Biochemist: The target is a DUF1507 domain-containing protein from Lactobacillales.

Its sequence is: MNDSKTVGVLKKNADNIYQLILRQKEHLCLAQCPAFEEVIDTQLFGLSKQLDFAVQIGKIDEDKSHEILNHLEKALNEVYQESHEIIKKEKLNETTKTTD

The starting antibody Fv, numbered sequentially along each chain, is: VH: QVQLPESGPRLVKPSETLSLTCSVSGESIFYIKRLWTWIRQHPGKGLEWIGNISFSGNTNYSPSLKTRLTISIDTSKNQFYLRLNSATAADTAVYYCARAYIILLLPGRNFFYMDVWGQGTTVTVSS VL: DIVMTQSPLSLPVTPGEPASISCRSSQSLLFDDGYTLLDWYLQKPGQSPQLLIYLVSNRASGVPDRFSGSGSGTYFTLKISRVEAEDVGVYYCMQSLQSPATFGQGTKVEIK

A model of the two together, with the target as the first chain:
């Protein structure tokens, strides 16, 4: 049994984490900046506790909790992939200009 | 300090399910750049990667075990699990859980190395 | 699957002397952005494996500087500049470029 209001709030909170990362996708250290990684991990930990609570009190089931997290993970992986491609293009431009 | 003790039955009968638990202490398992990993080592042989699971429950399995293998995660207990159905004598091994650090997050594949290992637990499959 | 082949499989050593272990992969471990997905692990007698070297040449935390890694493409080397008694165990190379991740068959280092 999945309460629609609870699901809506949890999905909004997940989207807030996604928007935080999305706004930083062109930042060169996004995937490898320890300070920003720590911020994201803290936000994910908070969301995980909200999801755990919602499951324990019967407002959502485990499958819905995993669905919300899976959607967020896929979205974050896409942003990290875009950031990686930007960095790769910059490295390739530098490499093709430089001779050994 | 992060520790990853393995637990579960040490003797499993053929055709039954091999089930193990990895209890993570010293940090939350809910981190974006982590893969929670199972590896095994057969008697007198080297290391075999079994599979891993992300914070969201996404799994990646060794093709040789995929049809019998389930890895799951319970973030409220800070644990992840291995289930291997239809066990045979060939599944006799030392089983390790490990924390993998993800170098690059890419859809459908992750580059990683295992920076923390459990102590290992021996599972014997015999009648 | 990427096959990882180590040489030698057994390496008797004298303390204080150098040691070298080779690892060959069946295909290049270089990813497009310059990452080379080759790591080394040490399993000391009676212990679980521990990370020794990651990404070809980076020493893991707490690993002495007598350990070094090098190589590129399909050919990699782990060197111990002066072997100590505590360095005995089985050394494994591993790749994570392609699923499944695969290990070499191991090199057993022991004191003569």
């Amino acid at each position: 049994m999945n309460d629609s209001k609870t699901v809506g709030v949890l999905k909004k909170n997940a989207d807030n984490i996604y928007q935080l990362i999305l706004r930083q996708k062109e930042h060169l250290c996004l995937a490898q900046c320890p300070a920003f990684e720590e911020v994201i991990d803290t936000q994910l930990f908070g969301l995980s506790k909200q999801l755990d609570f919602a499951v324990q009190i019967g407002k959502i089931d485990e499958d819905k909790s995993h669905e919300i997290l899976n959607h967020l993970e896929k979205a974050l992986n896409e942003v990290y992939q875009e950031s990686h491609e930007i960095i790769k293009k910059e490295k390739l431009n530098e490499t093709t200009k430089t001779t050994d | 300090q992060v520790q990853l003790p393995e637990s579960g039955p040490r003797l499993v009968k053929p055709s039954e399910t091999l089930s193990l638990t990895c209890s993570v202490s010293g940090e939350s398992i809910f981190y974006i750049k982590r893969l929670w990993t199972w590896i095994r080592q057969h008697p007198g042989k080297g290391l075999e990667w079994i599979g891993n699971i992300s914070f969201s429950g996404n799994t990646n399995y060794s093709p040789s075990l995929k049809t019998r293998l389930t890895i799951s995660i319970d973030t409220s207990k800070n644990q992840f699990y291995l289930r291997l159905n239809s066990a045979t004598a060939a599944d006799t091994a030392v089983y390790y859980c490990a924390r993998a650090y993800i170098i690059l997050l890419l859809p459908g594949r992750n580059f990683f190395y295992m920076d923390v290992w459990g102590q290992g637990t021996t599972v014997t499959v015999s009648s | 699957d990427i096959v990882m082949t180590q040489s030698p499989l057994s390496l008797p050593v004298t303390p204080g002397e150098p040691a070298s272990i080779s690892c060959r992969s069946s295909q290049s471990l270089l990813f497009d952005d310059g990452y080379t997905l080759l790591d080394w692990y040490l399993q000391k007698p009676g212990q679980s494996p521990q990370l020794l070297i990651y990404l070809v040449s980076n020493r893991a935390s707490g690993v002495p500087d007598r350990f070094s890694g090098s190589g590129s493409g399909t050919y990699f080397t782990l060197k111990i500049s002066r072997v100590e008694a505590e360095d005995v165990g089985v050394y494994y190379c591993m790749q994570s470029l392609q699923s499944p991740a695969t290990f070499g068959q191991g090199t057993k280092v022991e004191i003569k």

Structural biologist: All the structures and outcomes here come from computation, not from experiment.

Biochemist: How would heavy Lys33Tyr, heavy Pro107Ser and light Tyr35Thr change the interaction with the target?

Structural biologist: They are predicted to weaken it. Heavy Lys33, in CDR-H1, forms a salt bridge with target Glu37, and heavy Pro107, in CDR-H3, rests against target Gln81. Light Tyr35 has no consistent contact. The mutant has no reliable pose, so its contacts are unknown. Losing the charge pair or proline's rigidity could be responsible.

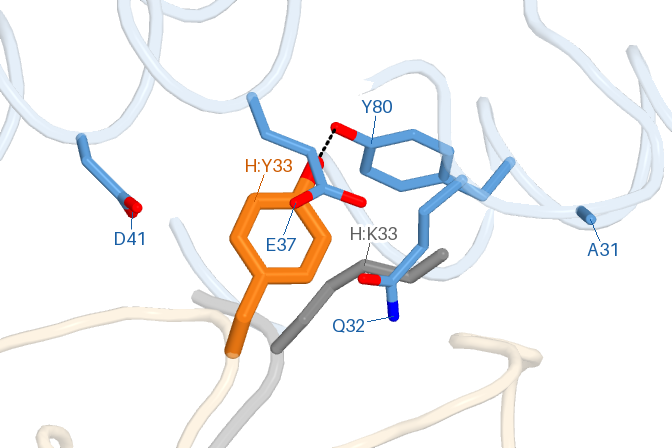
Heavy Lys33Tyr near target Glu37, Asp41 and Tyr80, with the old side chain gray, the new one orange and target residues blue. Each close-up shows one of several predicted models, with close polar atoms joined by dashes; only those that persist from model to model count as bonds in the text.

Biochemist: If heavy Leu106Met and Pro107Trp were adopted, would they be worth keeping?

Structural biologist: No, predicted binding declines. Both original CDR-H3 residues lie against target Gln81, and the mutant cannot be placed with confidence. Methionine is more flexible than leucine and tryptophan much larger than proline, so either might disturb the loop's fit.

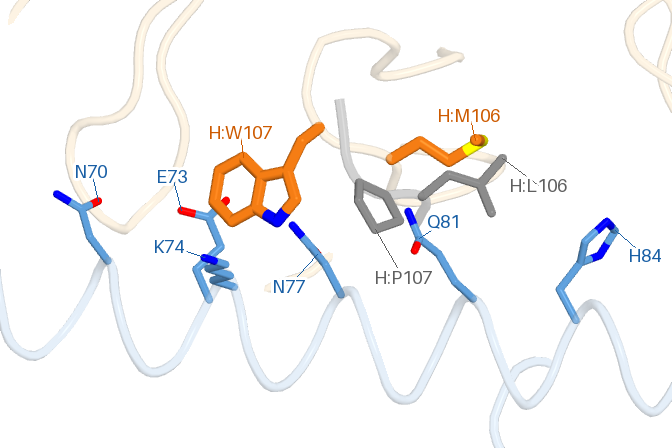
Heavy Leu106Met and Pro107Trp with target Asn77, Gln81 and His84.

Biochemist: Is binding lower or higher after heavy Ser56Thr and light Ser99Leu?

Structural biologist: Much lower, by prediction. Heavy Ser56, in CDR-H2, sits against target Leu69 and Glu73 and hydrogen-bonds to that glutamate. Light Ser99, in CDR-L3, makes no stable contact. Threonine keeps the hydroxyl but adds a methyl that may not fit. With two swaps and no dependable pose, that remains an inference.

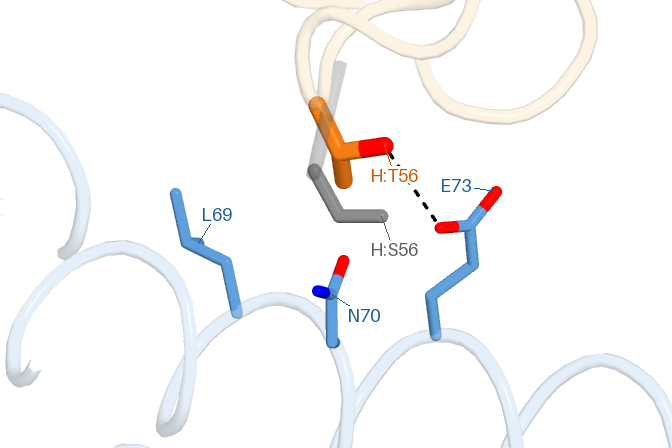
Heavy Ser56Thr beside target Leu69, Asn70 and Glu73.

Biochemist: Do heavy Tyr31Ala, Lys33His and Ser54His reduce binding?

Structural biologist: Yes, the predicted reduction is large. Heavy Tyr31 in CDR-H1 lies on target Asp41, heavy Lys33 pairs with target Glu37, and heavy Ser54 in CDR-H2 hydrogen-bonds to target Glu73. No convincing pose emerges. Alanine removes a ring, while histidine is mostly uncharged and much bulkier than serine, so contacts with all three acidic residues could suffer.

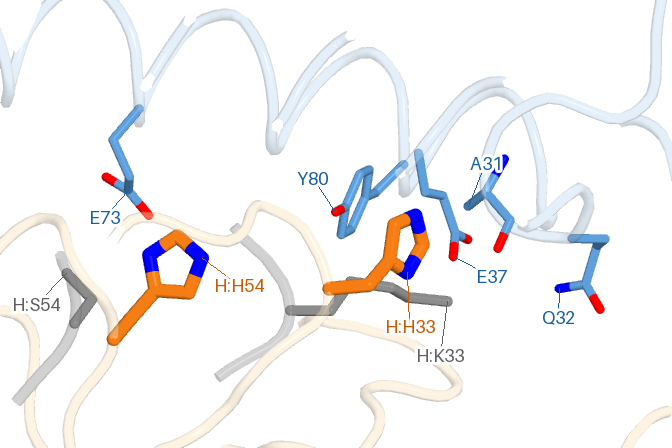
Heavy Lys33His and Ser54His with target Glu37, Glu73 and Tyr80.

Biochemist: Suppose someone swapped in heavy Leu105Phe and light Asp33Glu. Would that be an upgrade?

Structural biologist: No, it is predicted to be more of a wash. In CDR-H3, heavy Leu105 touches target Tyr80, and the larger phenylalanine reaches both Tyr80 and Asn77. In CDR-L1, light Asp33 hydrogen-bonds to target His84 and lies against His84 and Lys88, whereas glutamate only grazes Lys88. The gain and loss may cancel, or neither may matter much. The starting design remains the current lead.

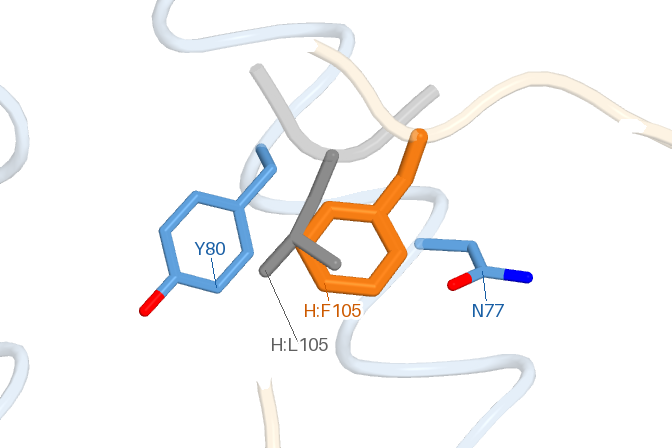
Heavy Leu105Phe beside target Asn77 and Tyr80.

Biochemist: How would heavy Asn58Ser and Ile103Gln change the interaction?

Structural biologist: They are expected to strengthen it. In CDR-H2, heavy Ser58 keeps asparagine's hydrogen bonds to target Asn70 and Glu73, so a small hydroxyl seems sufficient there. Heavy position 103, in CDR-H3, has no consistent contact before or after.

Elsewhere, heavy Leu106 gains contact with target His84, light Asp32 hydrogen-bonds to that histidine, and light Asp33 gains a backbone hydrogen bond with target Lys91. Heavy Phe30 loses target Leu44. The benefit may come from this resettling, though neither swap can be credited alone. Both enter the current lead.

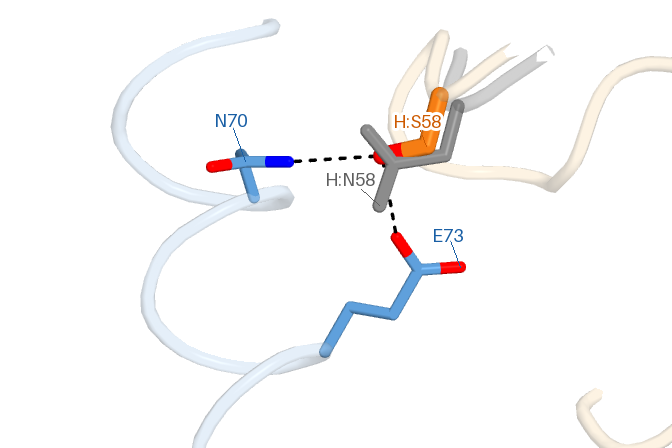
Heavy Asn58Ser with target Asn70 and Glu73.

Biochemist: Would heavy Phe55Tyr and Leu105Lys be worth adopting?

Structural biologist: No, modelled binding falls. Heavy Phe55, in CDR-H2, covers target Leu44, Leu69 and Glu73, while heavy Leu105 now touches target Asn77 and Tyr80. The mutant's placement is uncertain. Tyrosine adds a hydroxyl near a largely hydrophobic patch, and lysine puts a flexible, charged chain where a nonpolar one sat. This pair alone cannot tell us which matters.

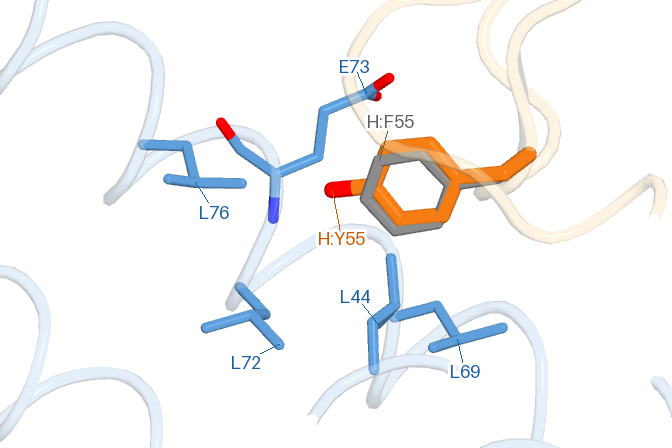
Heavy Phe55Tyr, laid onto the earlier design's pose, with target Leu44, Leu69 and Glu73.

Biochemist: Is binding lower or higher with heavy Ser56Tyr and light Asp32Leu?

Structural biologist: Far lower in the prediction. In the current lead, heavy Ser56 nestles against target Leu69, Asn70 and Glu73, with a hydrogen bond to Glu73 and a backbone one with target His66. Light Asp32, in CDR-L1, hydrogen-bonds to target His84 and forms a salt bridge with target Lys88. There is no trustworthy new pose. Leucine's side chain can make neither polar interaction, and tyrosine, like threonine earlier, may crowd the serine's site.

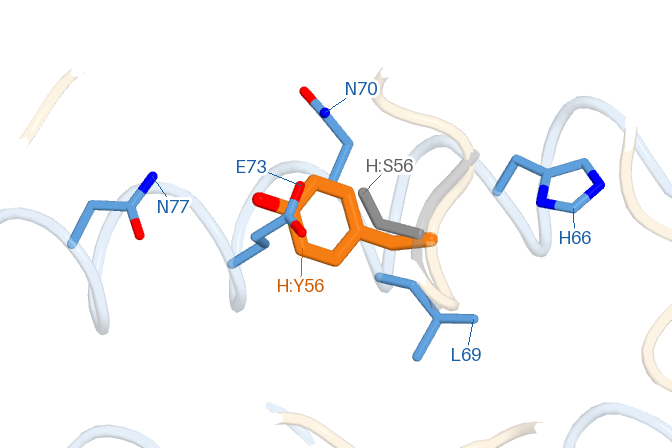
Heavy Ser56Tyr, superimposed on the earlier design's pose, with target His66, Leu69, Asn70 and Glu73.

Biochemist: Do heavy Ile32Gly and light Gly34Tyr reduce binding?

Structural biologist: Yes, sharply, according to the model. Heavy Ile32, in CDR-H1, contacts target Glu37 and Ile40 and makes a backbone hydrogen bond with target Asp41. Light Gly34, in CDR-L1, only brushes target Lys91. The mutant finds no clear pose. Glycine removes the hydrophobic side chain and may loosen that backbone, while tyrosine could strain a light-chain loop shaped around glycine.

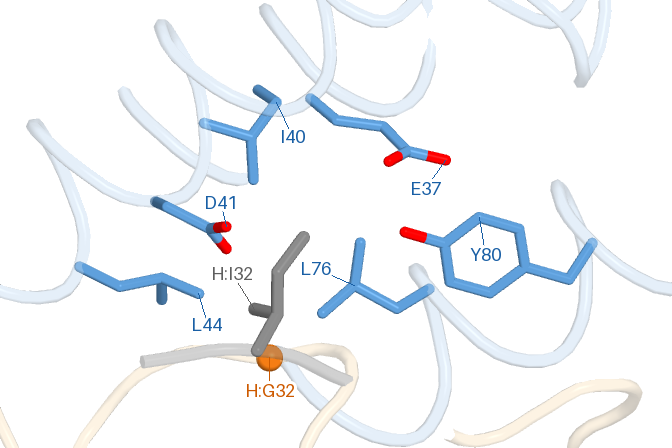
Heavy Ile32Gly among target Glu37, Ile40, Asp41 and Leu44.

Biochemist: Suppose we swapped in heavy Leu106Trp and light Phe31Ser. An upgrade?

Structural biologist: No, a large predicted downgrade. Heavy Leu106 touches target Gln81 and His84, and light Phe31, in CDR-L1, also rests on His84. The new contacts cannot be read reliably. Enlarging one partner of that histidine while shrinking the other may spoil the fit around it.

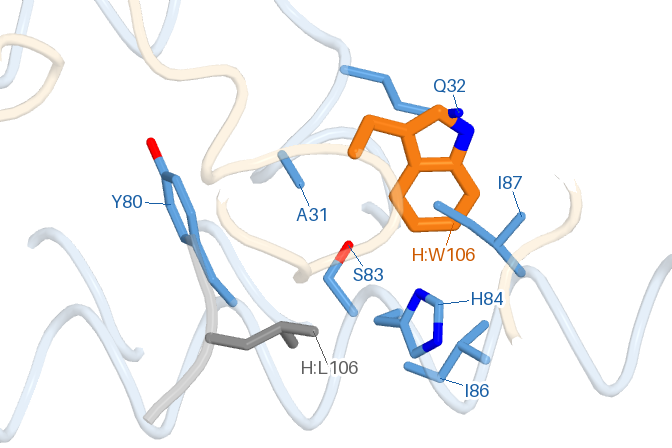
Heavy Leu106Trp, placed on the earlier design's pose, near target Tyr80, His84 and Ile87.

Biochemist: How would heavy Ser28Trp and light Asp32Thr change the interaction?

Structural biologist: They are predicted to weaken it greatly. Heavy Ser28, in CDR-H1, lies against target Phe45, and light Asp32 engages target His84 and Lys88. The mutant's pose is unresolved. Tryptophan might be too large beside the phenylalanine, and threonine, like leucine before it, removes the negative charge facing the lysine.

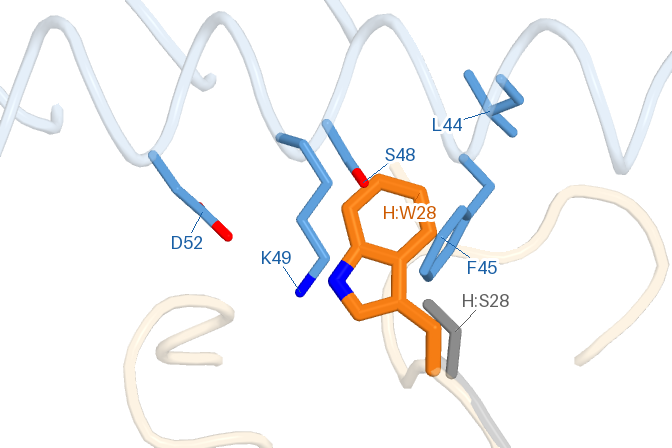
Heavy Ser28Trp, overlaid on the earlier design's pose, with target Phe45, Ser48 and Lys49.

Biochemist: If heavy Tyr31Phe, Phe55Tyr and Leu105Pro were adopted, would they be worth keeping?

Structural biologist: Yes, predicted binding improves. Heavy Phe31 still rests on target Asp41, and heavy Tyr55 retains target Leu44, Leu69 and Glu73. Heavy Pro105 keeps target Tyr80 but loses Asn77. A salt bridge also appears between heavy Arg34 and target Asp41. Removing the hydroxyl at heavy 31 might favor that pairing, and proline might steady CDR-H3, but neither effect is isolated.

Tyr55 evidently can be accommodated, which shifts suspicion for the earlier decline toward heavy Lys105. All three swaps join the current lead.

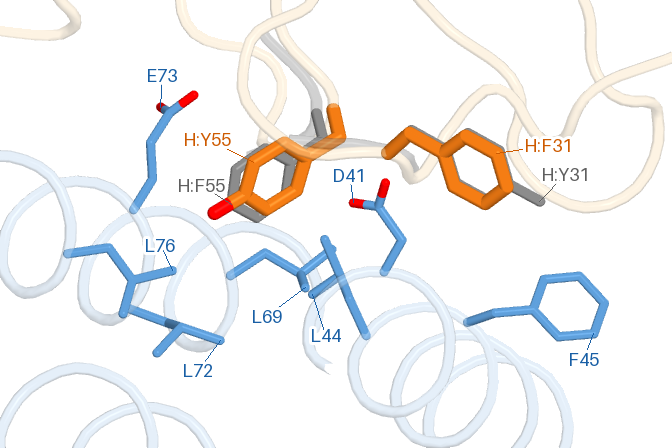
Heavy Phe55Tyr and Tyr31Phe with target Asp41, Leu44, Leu69 and Glu73.

Biochemist: Is binding lower or higher after heavy Tyr101Leu, heavy Pro105Thr and light Asp33Thr?

Structural biologist: It is computed to be much lower. Heavy Tyr101, in CDR-H3, hydrogen-bonds to target Glu37, heavy Pro105 sits on target Tyr80, and light Asp33 touches target His84. No firm pose remains. Leucine lacks the hydroxyl for that hydrogen bond, and threonine at heavy 105 is more polar than the leucine, phenylalanine and proline tolerated there. The light-chain swap may contribute too.

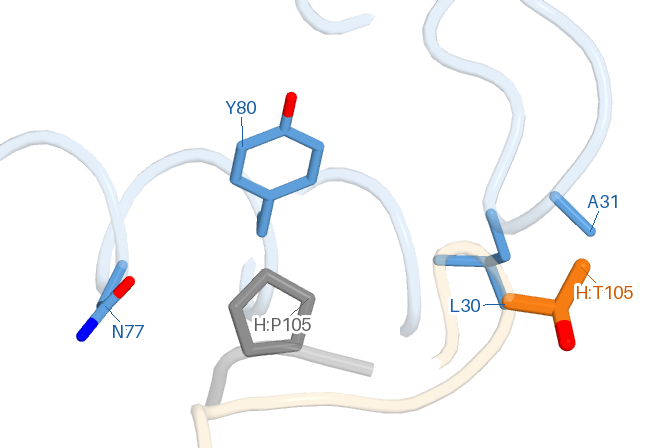
Heavy Pro105Thr, laid onto the earlier design's pose, with target Asn77 and Tyr80.

Biochemist: Do heavy Phe31Tyr and Ile32Tyr reduce binding?

Structural biologist: Yes, a steep drop is predicted. Heavy Phe31 contacts target Asp41, while heavy Ile32 touches target Ile40 and keeps its backbone hydrogen bond with Asp41. The mutant cannot be positioned confidently. Earlier leads carry Tyr31 and still settle on the target, so Ile32Tyr is the likelier cause. Taken with the glycine mutant, this suggests the site needs a medium-sized hydrophobic side chain.

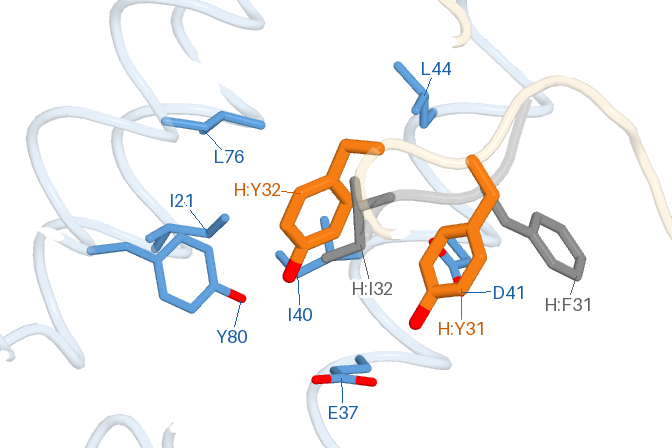
Heavy Ile32Tyr and Phe31Tyr near target Ile40, Asp41, Leu44 and Tyr80.

Biochemist: Would swapping in heavy Ile32Asp, heavy Pro107Trp and light Phe31Tyr be an upgrade?

Structural biologist: No, the model gives a major downgrade. Heavy Ile32 holds target Ile40 and Asp41, heavy Pro107 now meets target Asn77, Glu78 and Gln81, and light Phe31 just skims target His84. Again the pose is uncertain. Aspartate would bring a negative charge beside a hydrophobic residue and another acid, which is probably unfavorable. Pro107Trp also appeared in an earlier predicted decline, so it may share the blame.

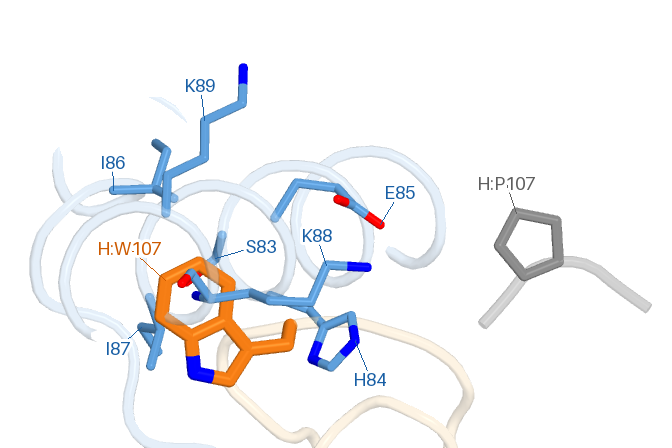
Heavy Pro107Trp, superimposed on the earlier design's pose, near target His84, Glu85 and Lys88.

Biochemist: How would heavy Arg109Gly and Met114Ile change the interaction?

Structural biologist: They are predicted to strengthen it. Neither CDR-H3 position contacts the target consistently, before or after. Light Tyr35 gains contact with target His84, but heavy Lys33 no longer lies snugly against target Glu37, though their salt bridge survives. Heavy Leu106 loses target Gln81, and light Asp32 loses its salt bridge with target Lys88. These contacts don't explain the gain, which might reflect a change in loop shape. Both swaps are kept in the current lead.

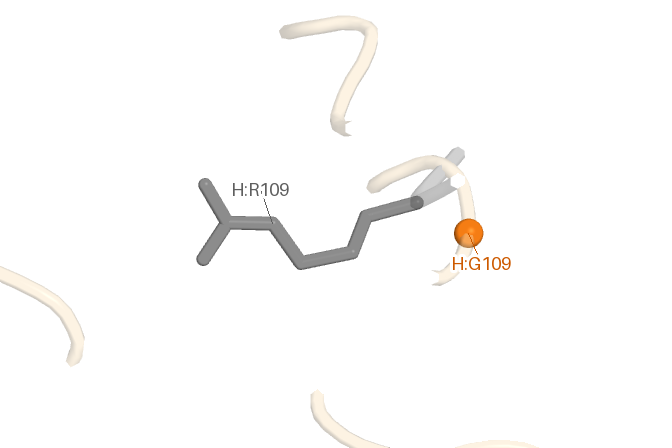
Heavy Arg109Gly, with no target residue close enough to be drawn.

Biochemist: Which design comes out best overall?

Structural biologist: That last mutant, carrying heavy Tyr31Phe, Phe55Tyr, Asn58Ser, Ile103Gln, Leu105Pro, Arg109Gly and Met114Ile, with the light chain unchanged. It is predicted to bind far better than the starting design, although its modelled interface is only moderately confident.

Its sequence is: VH: QVQLPESGPRLVKPSETLSLTCSVSGESIFFIKRLWTWIRQHPGKGLEWIGNISYSGSTNYSPSLKTRLTISIDTSKNQFYLRLNSATAADTAVYYCARAYIQLPLPGGNFFYIDVWGQGTTVTVSS VL: DIVMTQSPLSLPVTPGEPASISCRSSQSLLFDDGYTLLDWYLQKPGQSPQLLIYLVSNRASGVPDRFSGSGSGTYFTLKISRVEAEDVGVYYCMQSLQSPATFGQGTKVEIK

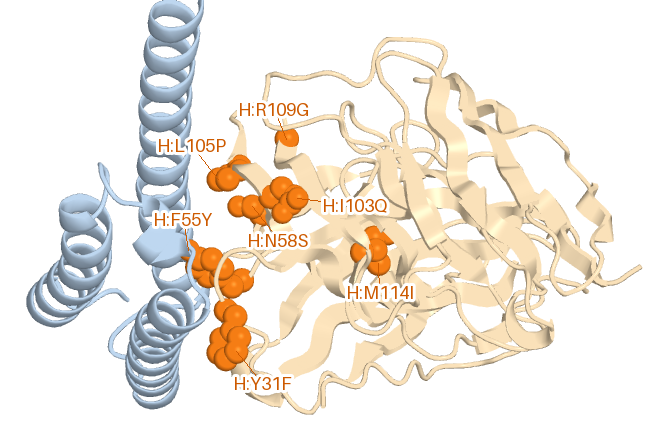
The whole final complex, with the target pale blue, the binder pale orange and side chains that differ from the start as orange spheres.

Biochemist: So what does this target want from a binder?

Structural biologist: The predictions favor positive charges and hydrogen-bond donors facing the acidic residues on its helices. Heavy Lys33 and Tyr101 meet target Glu37, and heavy Arg34 meets target Asp41. Small hydroxyl side chains at heavy 54, 56 and 58 surround target Glu73.

They also favor well-sized packing groups: heavy Ile32 against target Ile40, and rings at heavy 30, 31 and 55 along target Asp41, Leu44, Ser48 and Leu69. In CDR-H3, nonpolar heavy Pro105 and Pro107 cover target Asn77, Tyr80 and Gln81. Heavy Leu104 and light Tyr35 flank target His84, and light Asp32 hydrogen-bonds to it.

The predictions argue against enlarging heavy Ser28, Ser54, Ser56 or Leu106, replacing heavy Ile32, Lys33 or Pro107, putting polar side chains at heavy 105, or removing the charge of light Asp32. Every mutant combines several swaps, so each of these preferences is an inference.